The target was a RelE/StbE family addiction module toxin from Bacilli, or possibly one domain of it: MNEYRIEVSESAQNDLREIVRYIQTDLTSPGTAEHFLDGIEKMLEQLAFMPQKFQYVRDDYLASKEYRYTRYKSYLIFYTVDDNHHFVYIHRILNSSRQWEYLI

The starting binder was an antibody Fv, numbered here sequentially along each chain: VH: EVQLVQSGPELKKPGASVKVSCKASGYDFIFQRINWVRQAPGQGLEWMGWISIHNGKPTYADDFKGRFVFSLDTSVSTAYLQISSLKAEDTAVYYCERRLSGHNWGQGTLVTVSS VL: DIQVTQSPSSLSASVGDRVTITCITSTDVKNYLNWYQQKPGKVPKLLISGAKFLAPGVPSRFSGSGSGTDFTLTISSLQPEDVATYYCLQDLNSPLTFGQGTKVEIK

Computed backbone of the complex, before any changes:
Amino acid sequence: MNEYRIEVSESAQNDLREIVRYIQTDLTSPGTAEHFLDGIEKMLEQLAFMPQKFQYVRDDYLASKEYRYTRYKSYLIFYTVDDNHHFVYIHRILNSSRQWEYLI
Amino acid sequence: EVQLVQSGPELKKPGASVKVSCKASGYDFIFQRINWVRQAPGQGLEWMGWISIHNGKPTYADDFKGRFVFSLDTSVSTAYLQISSLKAEDTAVYYCERRLSGHNWGQGTLVTVSS
Amino acid sequence: DIQVTQSPSSLSASVGDRVTITCITSTDVKNYLNWYQQKPGKVPKLLISGAKFLAPGVPSRFSGSGSGTDFTLTISSLQPEDVATYYCLQDLNSPLTFGQGTKVEIK
């Protein structure tokens, strides 16, 4: 059971910045933003230990590219696993209500 | 290999100050926290608080509000713990810890406060 | 604050024995409980994350179980290299809280 290195794409880091800005500023809820980031960190840790735990996305094309996802609150974390180099690549973190198929 | 490298041991007198450093290496994901943990000689582990990397905002456990200050210098990927007005009971090993990539712990910094 | 009560505070067992350490939290922490091992003179090392997920490189004789408020670390067959102090940590809410530790020794 080897730990995988987590790699967070620039797009996913920007997604997180936008989500945090929205919660802190638009909802004026800084405590909620810190809680959200805590949950994200815990989900990423889980992926580092068991990256194959969650299912492929239901879109046929994205599944053929081996995209997987997990959920945290109203957000989906989209990732792929490189078993040969032992890393998990986080592509996007998007609200589940969006047309994420076209954003990945 | 250890991803967090801490500064060396310190011997201080009561009333002095100390600043412990914790240099991170590897991947630069800013939406995580650096935890600080204290262990007095022969005692258990005690969570002191954390500092959020993305905004430098510290959170302290109640017993560590006051003389203990967490800070960051992101230009050198280094977190700091500063303890002012040192007391004998501050004698302990101080650890920094990062959750991702297997909960990497620094090697610890022994601070000894003795008159 | 969430209190974490770890038991026993120490135990002595023979090589090959099954060892069980428990942590009880004052409120429901779901699966946000970690286990750490600290060998004498060494830094703490993560054994188990999320109540049951074994960290990389940890021998399979270690296992974790429980959820909510009652958690167990089990060593199925104690080995000489398992002499250490073991800590649980609740990781649901700040302030994070460690159990007081369990010192494990060989008879």

The site was mostly helical, with a strand around V8 and the N-terminal loop alongside. The target's V8, L16, L37 and L44 formed a hydrophobic patch, covered by heavy F29 and F31. Beside it ran the target's acidic E34, D38, E41 and E45, where heavy R33 and R99 made salt bridges. The light chain met the target around K42, F49 and M50. All structures and outcomes described here were computed, and none was measured.

The predicted affinity conferred by heavy F31→E trailed that of the starting design. This CDR-H1 phenylalanine had packed against the target's L16, R17 and L37, whereas the mutant could not be placed with confidence. A carboxylate is costly to bury among leucines, and the nearby R17 apparently did not compensate.

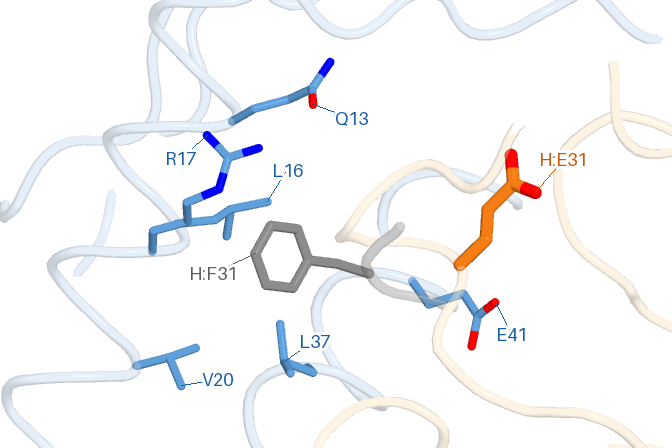
Heavy F31→E, with the old side chain in gray, the new one in orange, and target residues including L16, R17 and L37 in blue. The close-ups each come from a single predicted structure, whose polar contacts are dashed; the description keeps to bonds found in a majority of the models.

With heavy G102→P in place, predicted binding was about the same as for the starting design. The glycine, in CDR-H3, had made a backbone hydrogen bond to the target's E3. Proline, which has no amide hydrogen, rested against E3 instead, and the backbone of heavy H103 took up the bond, probably evening out the exchange.

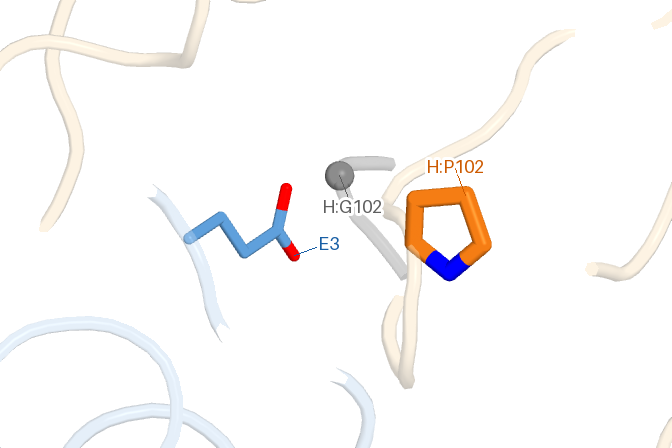
Heavy G102→P and the target's E3, with the old binder laid onto the new pose.

When heavy I30→V + light Y32→I + light N93→K were introduced, the modelled complex was weaker. Heavy 30 only grazed the target, and light 93 made no lasting contact as either residue. Light I32, in CDR-L1, still lay against the target's K42, but light L92 lost its backbone hydrogen bond to that lysine, and heavy R99 its packing against the target's E45. The tyrosine may have supported this corner, though no single mutation could be blamed.

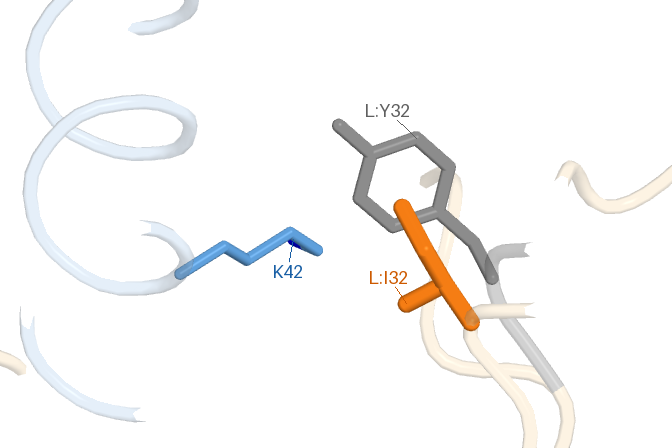
Light Y32→I beside the target's K42.

The computed affinity of heavy D28→W + R99→I + G102→A fell far below that of the starting design. No reliable pose emerged. Heavy D28 had been peripheral, but R99, in CDR-H3, had paired with the target's D38 and lain along E41 and E45. Isoleucine would leave those acids facing a hydrocarbon, although the bulky tryptophan or the loss of a flexible glycine could also have contributed.

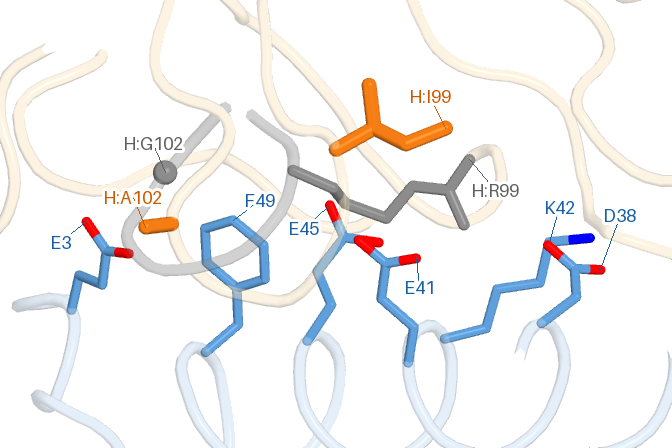
Heavy R99→I + G102→A laid onto the earlier pose, near the target's E3, D38, E41 and E45.

With heavy Q32→K + heavy R33→N + light F53→K in place, predicted binding was far weaker than for the starting design. Heavy Q32 had touched the target's E41, heavy R33 had bridged D38 and E41, and light F53 had covered M50. Without a dependable pose, I could only infer that a lysine next door did not make up for a well-placed arginine, or that the aromatic ring was missed.

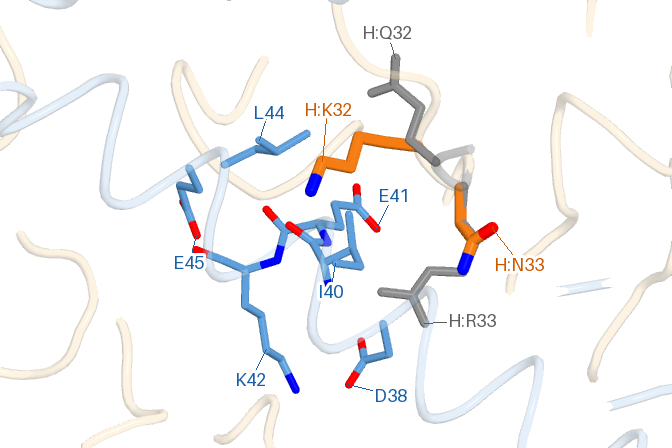
Heavy Q32→K + R33→N laid onto the earlier pose, near the target's D38 and E41.

When heavy F31→L + light S49→V + light N93→H were introduced, the predicted complex was much weaker. Its geometry, too, was uncertain. Leucine kept heavy 31 hydrophobic but offered less surface to the patch. Valine at light 49, a framework position, removed the hydroxyl that had bonded to the target's E45. Either seemed a likelier cause than light 93, which had made no stable contact.

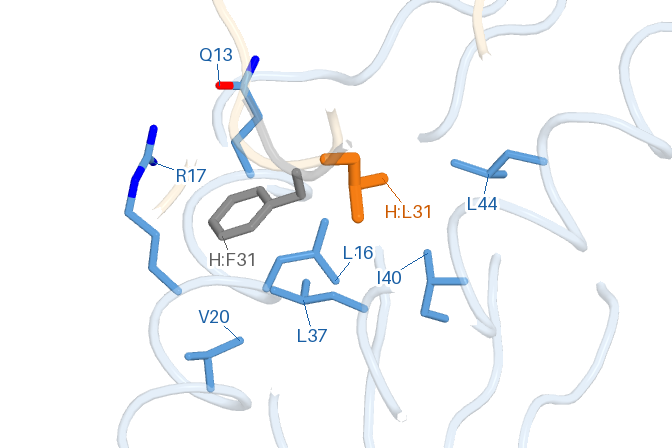
Heavy F31→L among target residues including L16, R17 and L37.

The predicted affinity with light L54→D roughly equalled that of the starting design. Both side chains, in CDR-L2, merely brushed the target's M1 and F49, so a charge at this rim presumably stayed solvated.

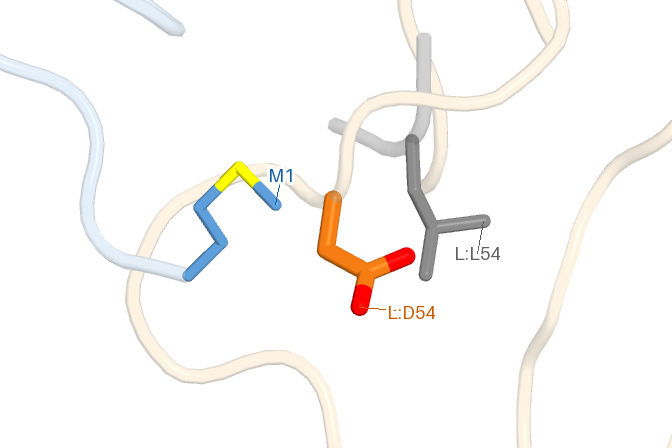
Light L54→D beside the target's M1.

With light D91→Y in place, predicted binding was stronger than for the starting design. This CDR-L3 residue kept its backbone hydrogen bond to the target's K42, while the new side chain packed against K42 and E45 and hydrogen-bonded to Q46. Heavy R99 gained a salt bridge to the target's E45, and light Y32 reached Q46, although heavy D28 now sat near the like-charged E7. Tyrosine probably helped both by adding surface and by removing a negative charge from beside an acidic helix. This became the best design so far, and the following designs carried light Y91.

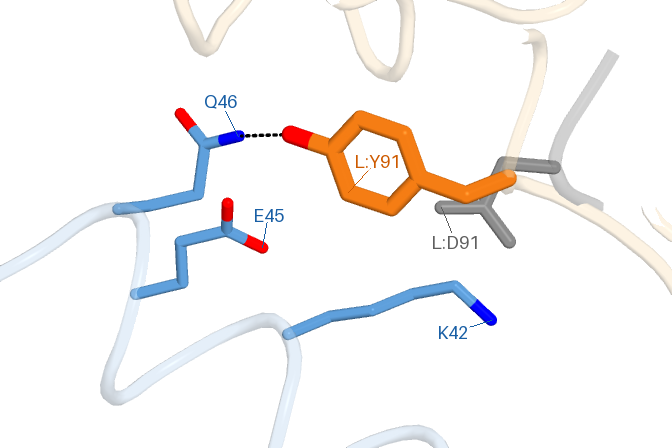
Light D91→Y with the target's K42, E45 and Q46.

When heavy N55→T was introduced, the modelled complex was about as tight as that of the best design so far. The asparagine, in CDR-H2, had hardly reached the target's E34, whereas threonine hydrogen-bonded to it and touched Q24. However, the binder shifted, and heavy F29 came away from the target's V8 and L16, so gains and losses may have cancelled.

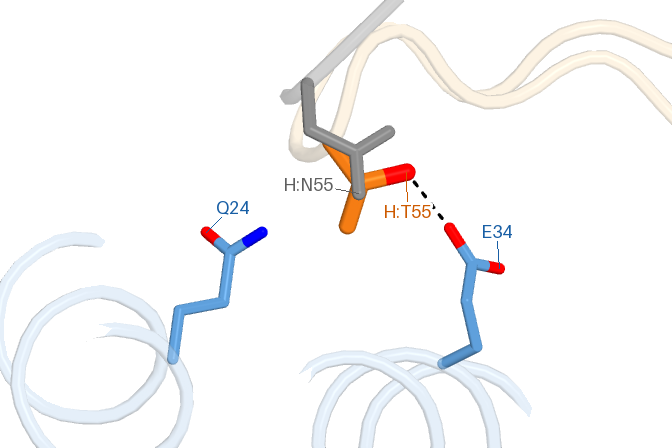
Heavy N55→T with the target's Q24 and E34, the old binder laid onto the new pose.

The affinity predicted for heavy R33→K + light N31→Q + light L92→I was close to that of the best design so far. Lysine preserved the salt bridges to the target's D38 and E41, and light I92 kept the backbone bond to K42. Light 31 lost a hydrogen bond to the target's Q46 and light Y91 its packing against E45, with no apparent net cost.

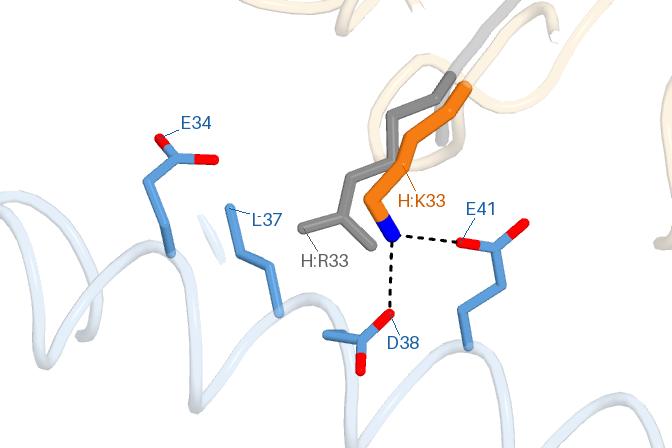
Heavy R33→K, from the combined design, near the target's E34, L37, D38 and E41.

With heavy R33→K alone, predicted binding again matched the best design so far. Lysine bridged the target's D38 and E41 as arginine had, and added a backbone hydrogen bond with E41. The position seemed to need a long, positively charged side chain, and either served.

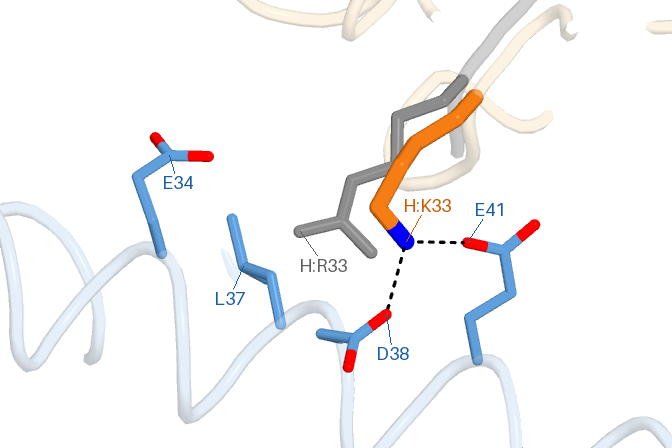
Heavy R33→K alone, with the target's D38 and E41.

When heavy F29→V + heavy F31→Y + light L92→A were introduced, the computed complex was weaker than that of the best design so far. Heavy F29 had spanned the target's V8, Q13, L16 and L44, but valine only skimmed Q13. Heavy Y31 left the target's L16 and R17 for V8, E41 and L44, staying on L37, while heavy I30 moved onto L16 and R17. Light A92 retained its backbone bond. The rearranged CDR-H1 probably filled the patch less well, though its two mutations could not be separated.

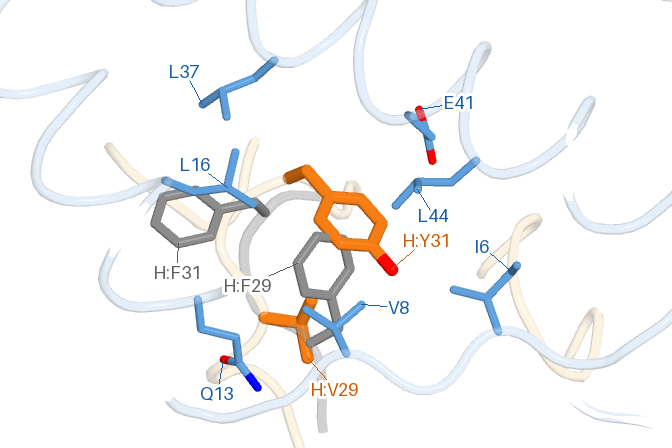
Heavy F29→V + F31→Y with target residues including V8, Q13, L16, L37 and L44.

The predicted affinity conferred by heavy I30→V was about level with that of the best design so far. Isoleucine had lightly touched the target's Q13 and R17, and valine only Q13. This suggested that the earlier loss involving V30 came from the accompanying light-chain mutations.

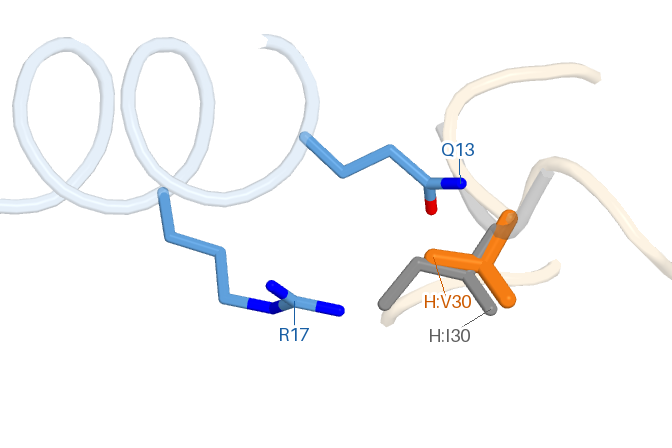
Heavy I30→V near the target's Q13 and R17.

With light F53→N in place, modelled binding was much the same as for the best design so far. The CDR-L2 ring had contacted the target's M1, F49 and M50, and asparagine kept only F49. That packing appeared to be worth little, which pointed more toward the heavy chain in the earlier design containing light K53.

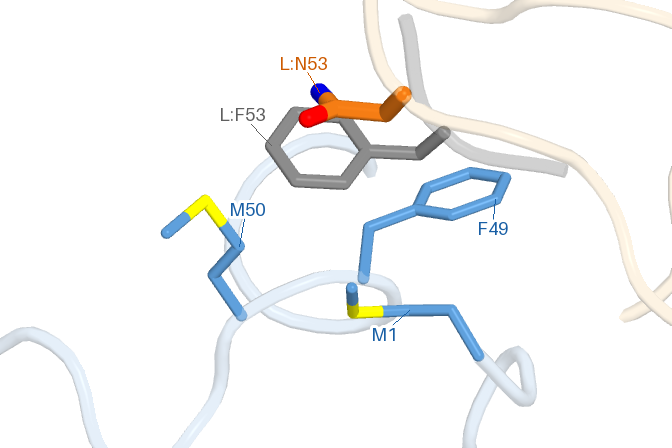
Light F53→N with the target's M1, F49 and M50.

When heavy F31→L + R33→I + N55→T were introduced, the predicted complex was far weaker than that of the best design so far. It could not be positioned reliably. T55 had been tolerated alone, so suspicion fell on losing the ring over the target's L16 and L37, the charge facing D38 and E41, or both.

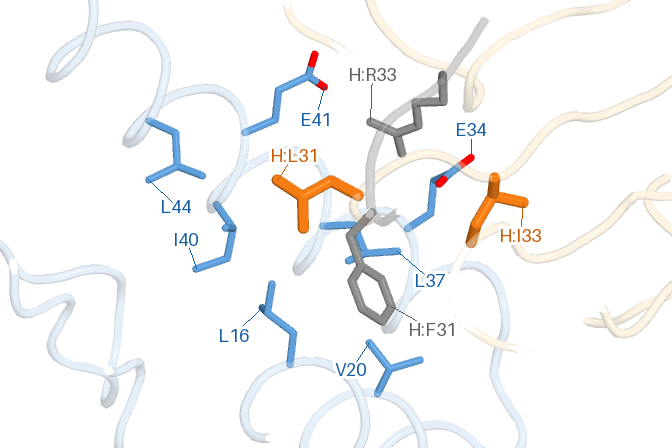
Heavy F31→L + R33→I near target residues including L16, L37 and E41.

The computed affinity with light L92→M was on a par with that of the best design so far. The hydrogen bond to the target's K42 survived, as it had with isoleucine and alanine, consistent with a contact made through the backbone.

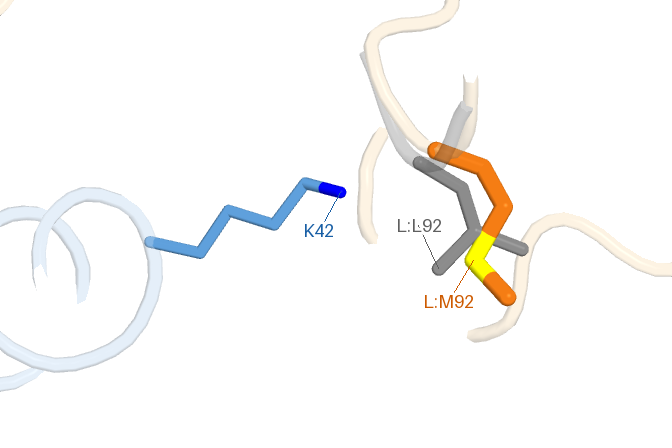
Light L92→M beside the target's K42.

With heavy R99→K in place, predicted binding was about the same as for the best design so far. Arginine had formed salt bridges with the target's E41 and E45, yet lysine scarcely reached E41. The contacts did not explain this tolerance; perhaps a positive charge near the acids was enough.

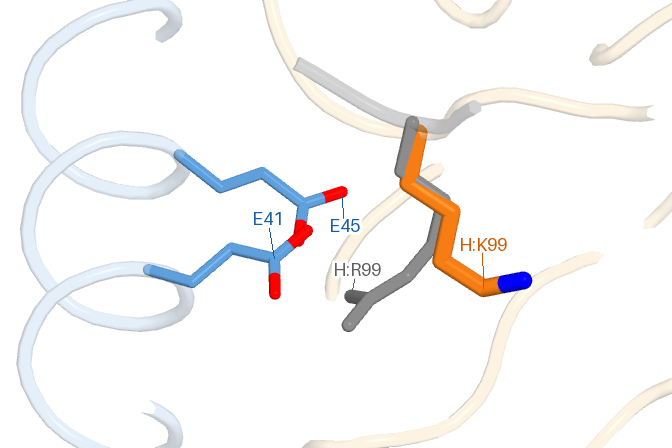
Heavy R99→K with the target's E41 and E45.

When heavy F29→Y + heavy H54→L + light N93→E were introduced, the predicted complex was tighter than that of the best design so far. Heavy Y29 gave up the target's L16 and L44, but stayed against V8 and Q13 and hydrogen-bonded to the backbone of V8. In CDR-H2, heavy H54 had only grazed the target's E34 and L37, whereas leucine packed against V20 and L37. Heavy Y27 gained contacts with the target's E10 and Q13, heavy I30 settled on L16, and heavy D28 lost both its backbone bond to Q13 and its proximity to E7. Light E93 made no lasting contact. The new strand hydrogen bond and wider hydrophobic cover were plausible causes, but neither was tested alone. All three mutations were kept.

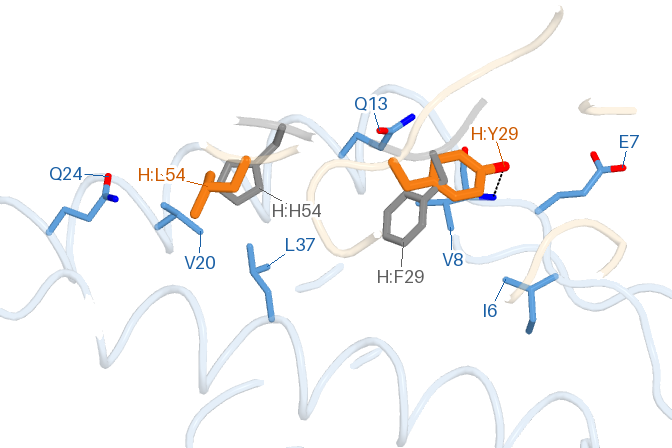
Heavy F29→Y + H54→L with target residues including V8, Q13, V20 and L37.

The best design overall thus carried heavy F29→Y + heavy H54→L + light D91→Y + light N93→E. It was predicted to bind far better than the starting design, with moderate confidence in the modelled interface.

Its sequence was: VH: EVQLVQSGPELKKPGASVKVSCKASGYDYIFQRINWVRQAPGQGLEWMGWISILNGKPTYADDFKGRFVFSLDTSVSTAYLQISSLKAEDTAVYYCERRLSGHNWGQGTLVTVSS VL: DIQVTQSPSSLSASVGDRVTITCITSTDVKNYLNWYQQKPGKVPKLLISGAKFLAPGVPSRFSGSGSGTDFTLTISSLQPEDVATYYCLQYLESPLTFGQGTKVEIK

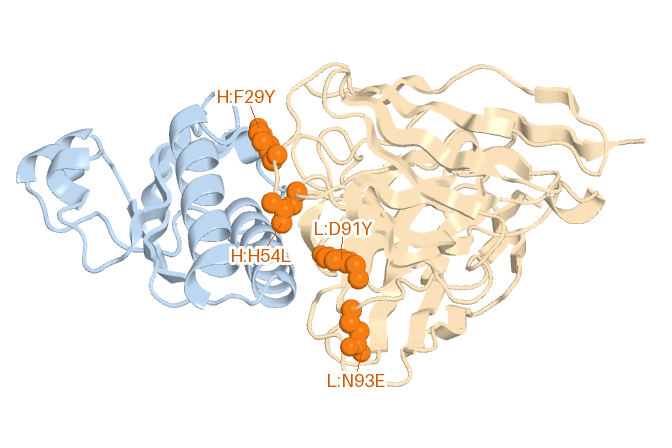
The final complex, with the target in pale blue, the binder in pale orange and the side chains differing from the start as orange spheres.

Taken together, the predictions favored broad cover of the target's hydrophobic patch. Phenylalanine at heavy 31 finally reached the target's V8, L16, L37, I40 and L44, and every design replacing it fared worse, although only glutamate was tried alone. It was best accompanied by an aromatic residue at heavy 29, where tyrosine could also bond to the strand, and by leucine at heavy 54, over the target's V20 and L37.

Against the target's D38, E41 and E45, the predictions favored arginine or lysine at heavy 33 and 99. Tyrosine in place of aspartate at light 91, beside the target's E45, was the only gain traced to a single mutation. Heavy 30 and 102 and light 53, 54 and 92 accepted the mutations tried singly. The changes to avoid were an acid at heavy 31 and, on the less direct evidence of combined designs, smaller side chains at heavy 29 and 31 or neutral ones at heavy 33 and 99.